The surface of L-dopachrome isomerase from Thoracicalcarea covered by this antibody Fv combines short helical stretches, neighbouring loops and both ends of the target chain, which may be one domain of the protein. All structures and changes in binding described here come from calculation, not from experiment.

Target sequence: MPVLEIDTNVPQEKITPEVVQNLTKLLSEMLGLGLEWFPVVFRPNPLMMWGGTSEPCAVCRLTSVNNIDEEANRKHTEKLFNFMKEHLGIPGNRMYILYTSPSADDVGHKGVLISDLRKAK

Starting Fv: VH: EVQLQQSGAELVKPGASVKLSCTASGFTDTDYAMHWVKQRPEQGLEWIGRIFLDIGITKYDPKFQGKATITADTSSNSAYLQLSSLTSEDTAVYYCSRLAQIEPDDYWGQGTLVTVSA VL: DIQMTQSPSSLSASLGGKVTITCKASQDIWDLLAWYQHKPGKGPRLLIHYAEYLGPGIPSRFSGSGSGRDYSFSISNLEPEDIATYYCLQLTFVPTFGGGTKLEIK

Computed backbone of the complex, before any changes:
């Protein structure tokens, strides 16, 4: 039920399997869920600009039914901003993270709603 | 049917090491975590750590850092718990488990008794 | 690291009665909390997952509730088979069991 989407002008070749694996590990630790529950999507976009320049930038979206509120987001922000700077060279003043928390009734998976998956069969 | 089958009981001397196994059968997926749990006589349950079977990523309770090493073999659908520098505090039943998170898919092995005795 | 404080540590109750056990987390765990029954010689049995949802084959006399840091588990209409030790487990962070509650039935 978590989804992390990253739009960035960082070239695809810098988004190595090692970077993706480290990000996946970080997200599992942040959200407390097994890896089977969340996709990570990178969208390299060379046309992306910030402040009229093509220097490294990103827009990130973290969507999750749980683990999204003001207190949690402060912790997520610290960890994700550090990761993006350290591994992809994206400075904090050229990145946004947008947080969204749909209800379990707003997310479908395995042909049913997340709220249905919580019930015993 | 899904099963987690654990290796047999172990009688070991202090200072030695032991390696316990847990083999999964009947699962249709392989991208889950295998957890290890310690149960001491007259004491509670303690989470030791986990490994994601497909990619080998581990996580441990800080209390077991340096004591426990968790590995996996995807070709045999098996996870392993190695315990080093054994003491009497390591005498326990050790369980492997796939723990429920969002879905109520909870599975436990039968447990392996480890006895540390001179 | 997160601490899970389970209360009480032991409990004695009558057949047909009701008991309630609590767990308090040292921080918000976003409802990723399970309740287990453990009997000697058997593996732990999932009763409640995700704070409030019954495990497979678990009768409705077992219930769970709570959010944030504070969680409760109840057994109504107690039966002899309910003699066991009960544990909460949080899964949001480094998984952590509560200290356990030993239930005896008079």
């Amino acid at each position: 039920m978590p989804v992390l989407e990253i739009d960035t002008n960082v070239p695809q070749e810098k988004i190595t399997p090692e970077v993706v694996q480290n990000l996946t590990k970080l997200l599992s630790e942040m959200l407390g869920l097994g890896l089977e529950w969340f996709p990570v999507v990178f969208r390299p976009n060379p046309l992306m600009m910030w402040g009229g320049t093509s220097e490294p930038c990103a827009v990130c979206r973290l969507t999750s039914v749980n683990n999204i509120d003001e207190e949690a987001n402060r912790k997520h922000t610290e960890k994700l901003f550090n990761f993006m700077k350290e591994h992809l060279g994206i400075p904090g003043n050229r990145m946004y993270i947008l947080y969204t928390s749909p209800s379990a009734d707003d997310v479908g998976h395995k042909g049913v709603l997340i709220s249905d998956l919580r019930k015993a069969k | 049917e899904v099963q987690l089958q654990q290796s047999g009981a172990e009688l070991v001397k202090p200072g030695a090491s032991v390696k316990l196994s847990c083999t999964a059968s009947g699962f249709t997926d392989t991208d889950y975590a295998m957890h290890w749990v310690k149960q001491r006589p007259e004491q509670g349950l303690e989470w030791i750590g986990r490994i994601f079977l497909d990619i080998g990523i581990t996580k441990y309770d800080p209390k077991f850092q340096g004591k426990a090493t968790i590995t996996a073999d995807t070709s045999s659908n098996s996870a392993y718990l190695q315990l080093s520098s054994l003491t009497s505090e390591d005498t326990a039943v050790y369980y492997c488990s796939r723990l429920a998170q969002i879905e109520p898919d909870d599975y436990w092995g039968q447990g392996t008794l480890v006895t540390v005795s001179a | 690291d997160i601490q899970m404080t389970q209360s009480p540590s032991s409990l004695s109750a009558s057949l047909g009665g009701k008991v309630t056990i609590t767990c308090k987390a040292s921080q918000d765990i976003w409802d990723l909390l399970a309740w287990y029954q453990h009997k000697p010689g058997k593996g732990p049995r999932l009763l409640i997952h995700y704070a409030e949802y019954l495990g497979p084959g678990i009768p409705s006399r077992f219930s769970g509730s709570g959010s944030g840091r504070d969680y409760s588990f109840s057994i109504s209409n107690l039966e002899p088979e309910d003699i066991a030790t009960y544990y909460c487990l949080q899964l949001t962070f480094v998984p952590t069991f509560g200290g356990g509650t030993k239930l005896e039935i008079k």

Binder residues are marked HC (heavy chain) or LC (light chain) and numbered sequentially along each chain; all others belong to the target. Each variant is compared with the template, the best design up to that point.

## Variant 1: HC 104 and LC 56

With HC p.Pro104Gln and LC p.Pro56Met, predicted binding is weaker. In the template, HC Pro104 in CDR-H3 rests against target Ala120, which LC Pro56 in CDR-L2 only grazes. The variant cannot be placed reliably, so its contacts are unknown. Replacing prolines may loosen the loops facing the target's C-terminus.

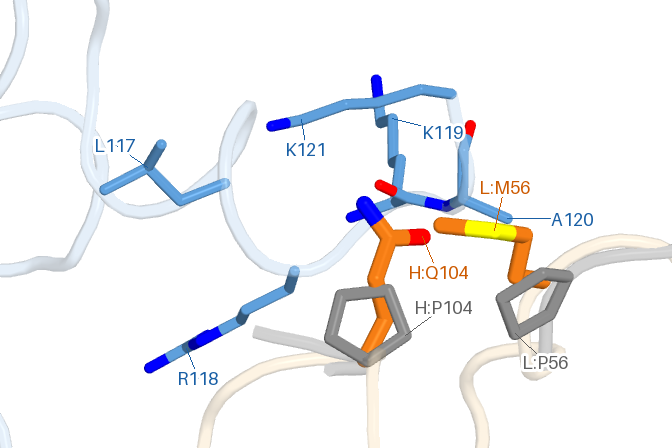
HC p.Pro104Gln and LC p.Pro56Met are laid onto the template pose near target Leu117 to Lys121, with old side chains gray, new ones orange and target residues blue. Dashes in these pictures mark polar contacts in a single prediction; a bond that most other predictions lack is treated as absent in the text.

## Variant 2: HC 55 and LC 53

The calculation disfavors HC p.Ile55Leu with LC p.Tyr53Gln. HC Ile55 in CDR-H2 lies against target Leu35, and LC Tyr53 in CDR-L2 against Arg118 and Lys119. No dependable pose emerges for the variant. An aromatic ring suits these long basic side chains, and glutamine may cover them less well.

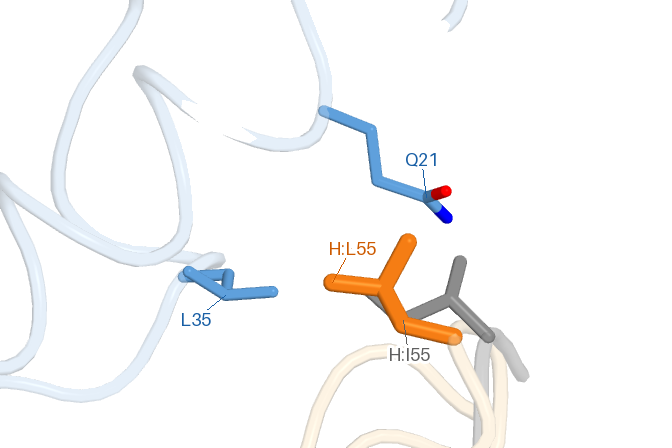
HC p.Ile55Leu is overlaid on the template pose beside target Gln21 and Leu35.

## Variant 3: LC 53 and LC 91

LC p.Tyr53Ser and LC p.Leu91Ile give a poorer predicted binder, whose placement is uncertain. Serine is probably too short to replace the ring against target Arg118 and Lys119. LC Leu91 in CDR-L3 only brushes Gly32, but branching nearer its backbone could disturb the loop.

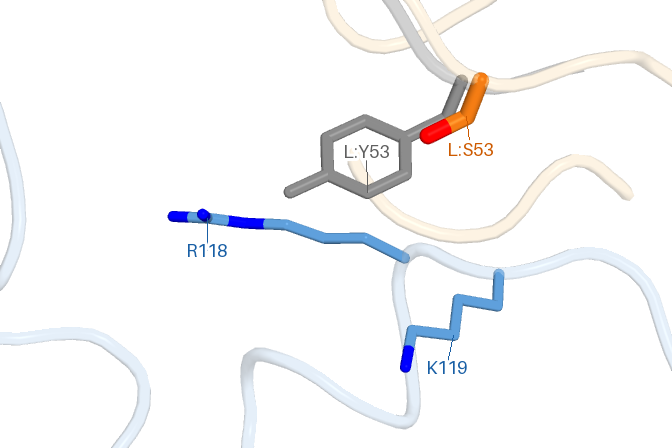
LC p.Tyr53Ser is superimposed on the template pose with target Arg118 and Lys119.

## Variant 4: LC 53 and LC 91

Pairing LC p.Tyr53Ile with LC p.Leu91Ile also ranks worse, again without a trustworthy pose. Polar, small and aliphatic replacements for LC Tyr53 have all accompanied losses, suggesting that its ring matters. Each came with another mutation, however, and LC Ile91 could account for this result and the previous one.

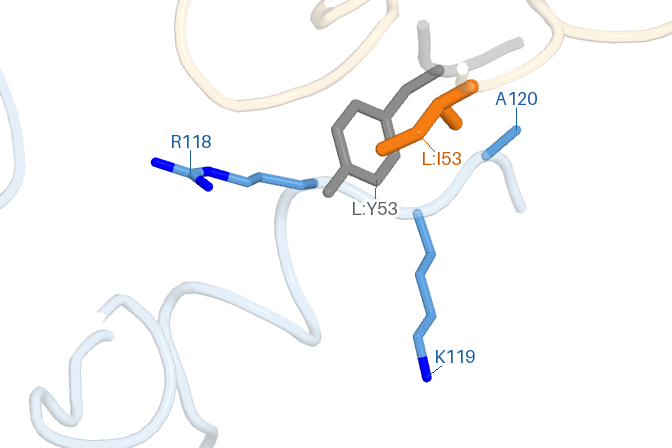
LC p.Tyr53Ile is shown with target Arg118, Lys119 and Ala120.

## Variant 5: HC 31 and LC 52

HC p.Asp31Ser with LC p.Glu52Ser is favored by the calculation and becomes the template. HC Asp31 in CDR-H1 sits against target Glu36, whereas serine makes only slight contact and may relieve repulsion between the acids. LC position 52 has no persistent target contact before or after. Elsewhere, LC Thr92 gains a main-chain hydrogen bond with the Gly32 backbone.

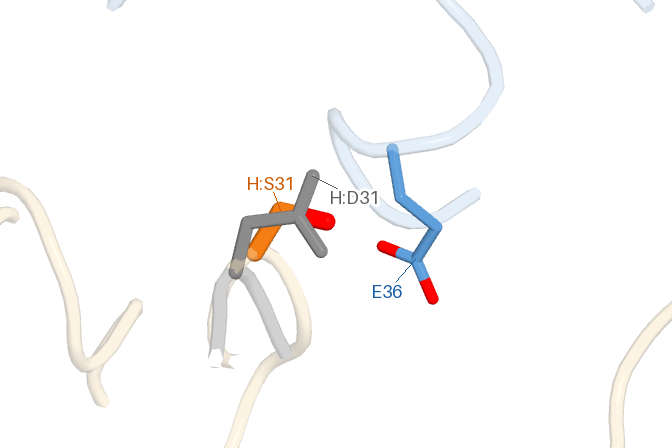
HC p.Asp31Ser is shown beside target Glu36.

## Variant 6: HC 103 and LC 50

The modelled interaction gets much weaker with HC p.Glu103Gly and LC p.Tyr50Ser. HC Glu103 in CDR-H3 forms a salt bridge with target Lys110 and contacts Trp37 and Leu117. LC Tyr50 in CDR-L2 hydrogen-bonds to Asn66 and Arg118 and leans on the latter. The variant's pose is unresolved, but such small replacements are unlikely to preserve these interactions.

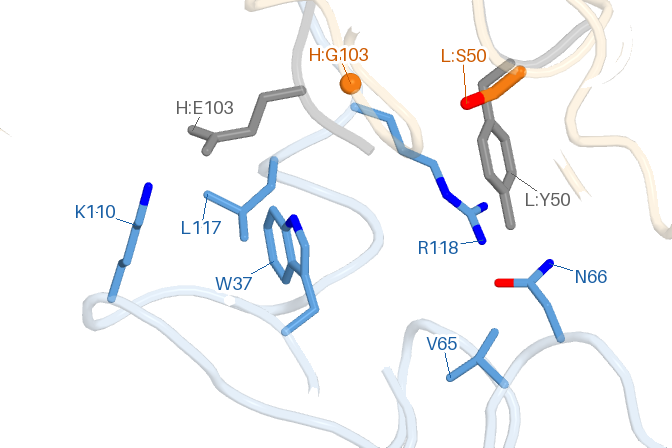
LC p.Tyr50Ser and HC p.Glu103Gly are laid onto the template pose among target Trp37, Asn66, Lys110, Leu117 and Arg118.

## Variant 7: HC 31 and HC 53

HC p.Ser31Asp and HC p.Leu53Pro rank far worse, leaving no reliable pose. The first restores an acid near target Glu36, although the starting design accommodated one. HC Leu53 makes no lasting target contact, so any harm from proline would probably come through distortion of CDR-H2.

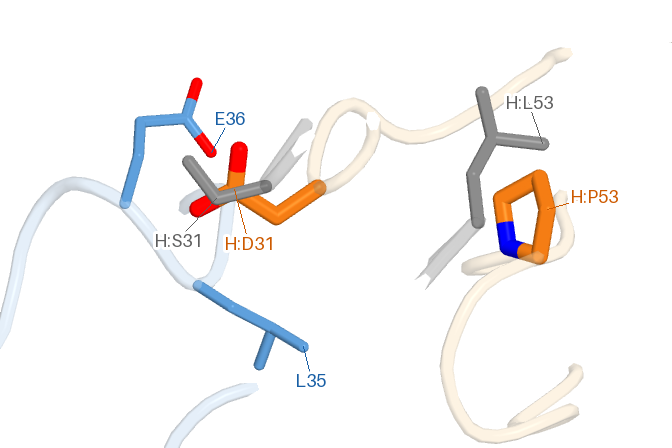
HC p.Ser31Asp and HC p.Leu53Pro are shown with target Leu35 and Glu36.

## Variant 8: HC 32 and LC 30

Predicted binding is stronger with HC p.Tyr32Arg and LC p.Trp30Ser, and both enter the template. HC Tyr32 scarcely reaches target Glu36, while arginine lies against it and forms a salt bridge. In CDR-L1, LC Ser30 gives up the tryptophan's packing against Asn67, Asp69 and Ala72, keeps the Asn66 contacts and adds a hydrogen bond to the Asn67 backbone. Either new polar interaction could contribute.

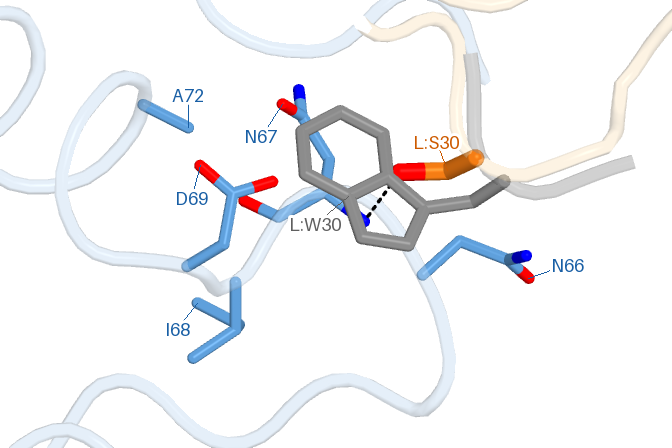
LC p.Trp30Ser is shown against target Asn66 to Asp69 and Ala72.

## Variant 9: HC 52 and LC 93

HC p.Phe52Tyr with LC p.Phe93Pro makes a better predicted binder and the next template. HC Phe52 in CDR-H2 contacts target Ser28, Gly34 and Leu35; tyrosine retains only Leu35 but adds a hydrogen bond to its backbone. LC Pro93 in CDR-L3 settles against Gly32 and Leu33, where phenylalanine only skimmed Met30, Gly32 and Asn67. Both plausibly fit this stretch more closely.

Elsewhere, HC Glu103 leaves Trp37, LC Gln27 loses its hydrogen bond to Lys75, and LC Asp28 is no longer close to the like-charged Asp69.

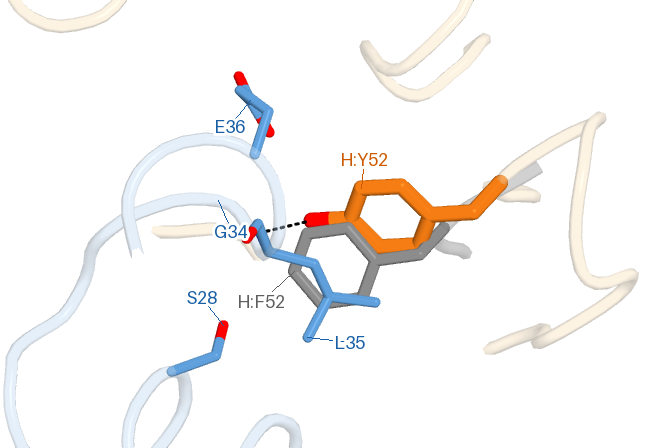
HC p.Phe52Tyr is shown with target Ser28, Gly34, Leu35 and Glu36.

## Variant 10: HC 32 and HC 103

Combining HC p.Arg32Phe and HC p.Glu103Ser weakens predicted binding. HC Arg32, which in this template contacts target Glu36 without a clear salt bridge, gives way to a ring that hardly meets it. HC Ser103 keeps Leu117 but loses the packing and salt bridge with Lys110. Reduced charge complementarity at either site may be responsible.

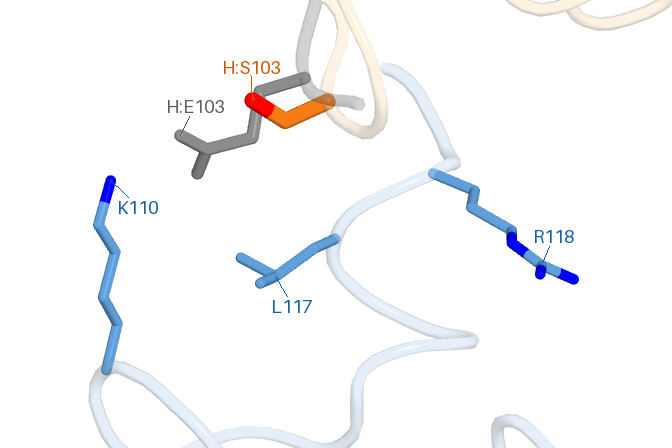
HC p.Glu103Ser is shown near target Lys110, Leu117 and Arg118.

## Variant 11: HC 32 and HC 103

HC p.Arg32Asn with HC p.Glu103Asp is disfavored by the calculation. HC Asn32 still contacts target Glu36, but is uncharged. HC Asp103 retains Leu117 and the Lys110 salt bridge, and HC Asp105 also pairs with Lys110. However, packing is lost between HC Asp103 and Lys110, HC Ile102 and Met1, and HC Pro104 and Ala120. Side-chain length at HC 103 may therefore matter alongside charge, though losing the arginine could also explain the result.

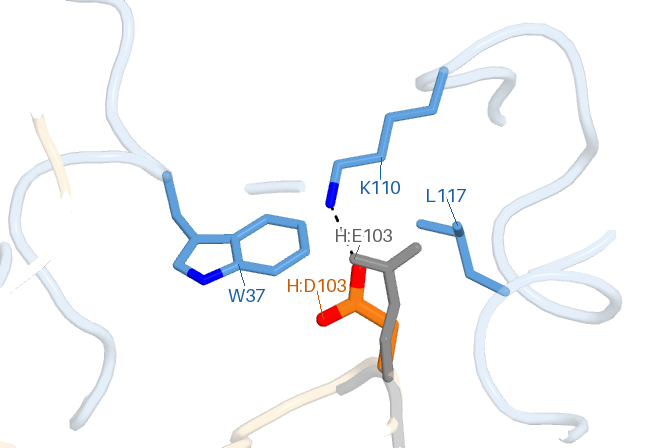
HC p.Glu103Asp is shown with target Trp37, Lys110 and Leu117.

## Variant 12: HC 102 and LC 93

HC p.Ile102Trp and LC p.Pro93Gln yield a far poorer predicted binder. HC Ile102 in CDR-H3 fits against target Met1, Leu33 and Trp37; tryptophan loses Leu33 and extends to Val65, Asn66 and Ile114. LC Gln93 exchanges Gly32 and Leu33 for Glu29. HC Pro104 and LC Tyr53 also lose Lys119. New contacts from HC Tyr52 to Gly34 and Glu36, and from HC Glu103 to Trp37, do not compensate, suggesting that fit around Leu33 matters more than added bulk.

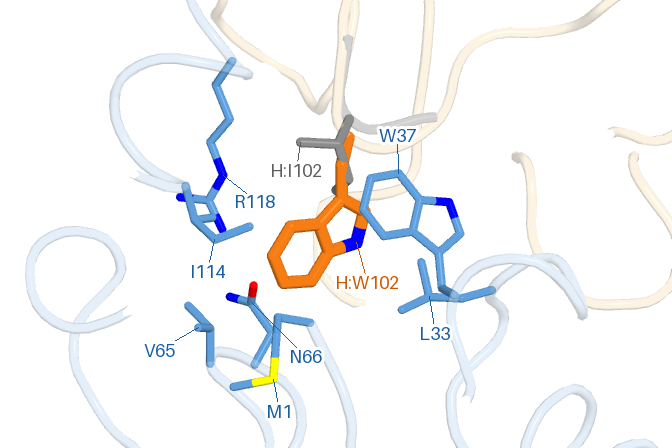
HC p.Ile102Trp is shown among target Met1, Leu33, Trp37, Val65, Asn66 and Ile114.

## Variant 13: HC 52 and LC 50

With HC p.Tyr52Leu and LC p.Tyr50Glu, predicted binding is much weaker. The pose shifts, and HC Leu52 contacts target Ser28 instead of holding Leu35. LC Glu50 forms a salt bridge with Arg118 in place of the tyrosine's hydrogen bond and packing. HC Gln101 loses its hydrogen bonds to the Gly32 and Gly34 backbone, and HC Ile102 leaves Leu33.

Although HC Ser31 gains a hydrogen bond to Glu36, HC Asp29 approaches that acid and LC Asp28 nears Asp69. One or both tyrosines probably help to position the Fv.

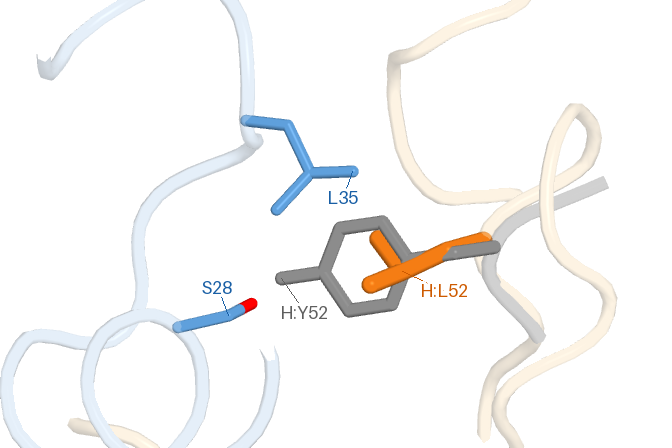
HC p.Tyr52Leu is shown with target Ser28 and Leu35, with the old binder laid onto the new pose.

## Variant 14: HC 102 and LC 92

The variant carrying HC p.Ile102Leu and LC p.Thr92Arg ranks worse. HC Leu102 keeps target Leu33 and Trp37 but loses Met1. LC Arg92 in CDR-L3 preserves the Gly32 contact and adds hydrogen bonds to the Glu29 and Met30 backbone, while LC Pro93 loses Leu33. HC Tyr52 gains a hydrogen bond to Glu36, and HC Ile57 reaches Gln21. The lost nonpolar packing may outweigh these additions.

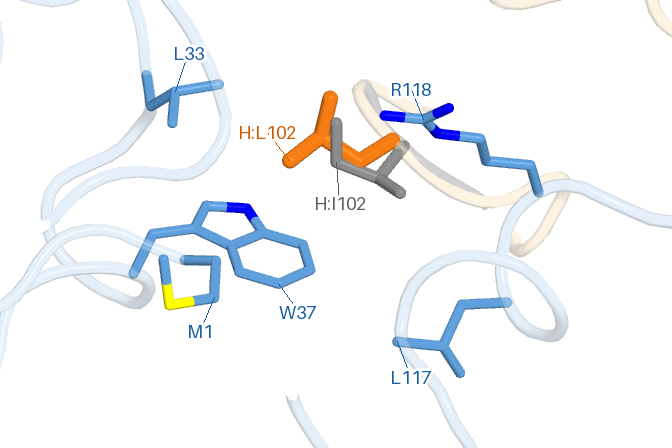
HC p.Ile102Leu is shown with target Met1, Leu33 and Trp37.

## Variant 15: HC 31 and LC 54

HC p.Ser31Phe with LC p.Leu54Glu leaves predicted binding essentially unchanged, and the template stands. HC Phe31 meets target Glu36 more fully than serine does, while LC position 54 only grazes Ala120 with either side chain. Both positions appear tolerant, unless opposing effects cancel.

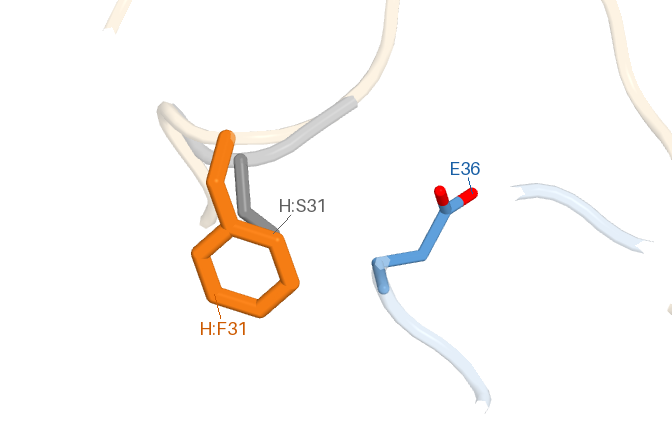
HC p.Ser31Phe is shown beside target Glu36.

## Variant 16: HC 57 and LC 95

The modelled interaction gets stronger with HC p.Ile57Thr and LC p.Pro95Ala, which are both retained. HC Thr57 in CDR-H2 lies against target Lys25 as isoleucine did, and LC position 95 in CDR-L3 has no consistent target contact in either form. These local contacts do not explain the gain, but a new salt bridge between HC Lys59 and Glu29 suggests an indirect effect.

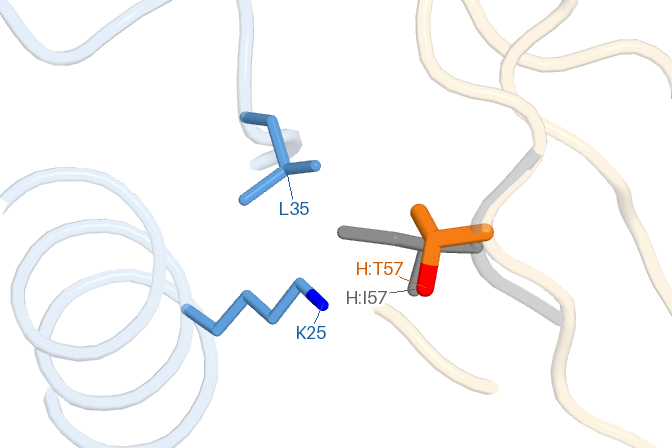
HC p.Ile57Thr is shown with target Lys25 and Leu35.

## The resulting interface

Variant 16 is the best design overall, ranking far better than the start with a confidently predicted interface. It carries HC p.Asp31Ser, p.Tyr32Arg, p.Phe52Tyr and p.Ile57Thr, together with LC p.Trp30Ser, p.Glu52Ser, p.Phe93Pro and p.Pro95Ala. These arrived in pairs, so their individual contributions remain unresolved.

Final Fv: VH: EVQLQQSGAELVKPGASVKLSCTASGFTDTSRAMHWVKQRPEQGLEWIGRIYLDIGTTKYDPKFQGKATITADTSSNSAYLQLSSLTSEDTAVYYCSRLAQIEPDDYWGQGTLVTVSA VL: DIQMTQSPSSLSASLGGKVTITCKASQDISDLLAWYQHKPGKGPRLLIHYASYLGPGIPSRFSGSGSGRDYSFSISNLEPEDIATYYCLQLTPVATFGGGTKLEIK

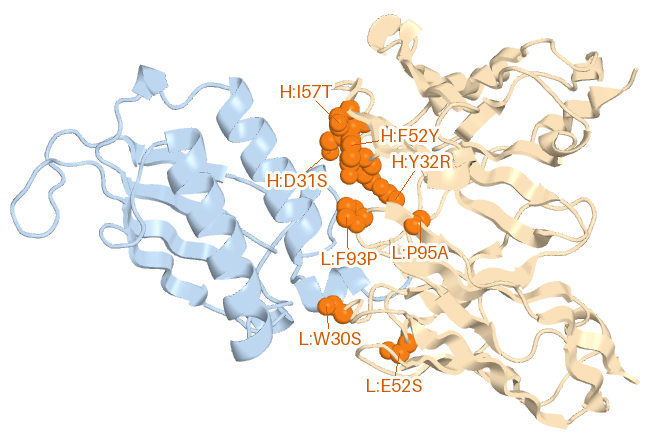
The final complex is shown with the target pale blue, the binder pale orange and side chains that differ from the start as orange spheres.

The predictions favor a close fit to target Gly32 through Leu35, a stretch whose glycines leave the backbone accessible. HC Gln101 and HC Tyr52 supply hydrogen bonds to that backbone, while LC Leu32, LC Thr92 and LC Pro93 pack alongside. A medium, branched hydrophobe, HC Ile102, spans Met1, Leu33 and Trp37.

Around this centre, they favor complementary charges: HC Arg32 near Glu36, HC Lys59 opposite Glu29 and the long acid HC Glu103 opposite Lys110. Target Arg118 is held by the rings of LC Tyr50, LC Tyr53 and framework LC His49, with HC Pro104 against Lys119 and Ala120. Small polar residues suffice at LC 30 and HC 57.

The calculations argue against an acid at HC 31, proline at HC 53, shortening HC Glu103, enlarging or reshaping HC Ile102, and replacing the interface tyrosines with nonaromatic residues. Extra contacts are not favored when they come at the cost of packing around target Leu33.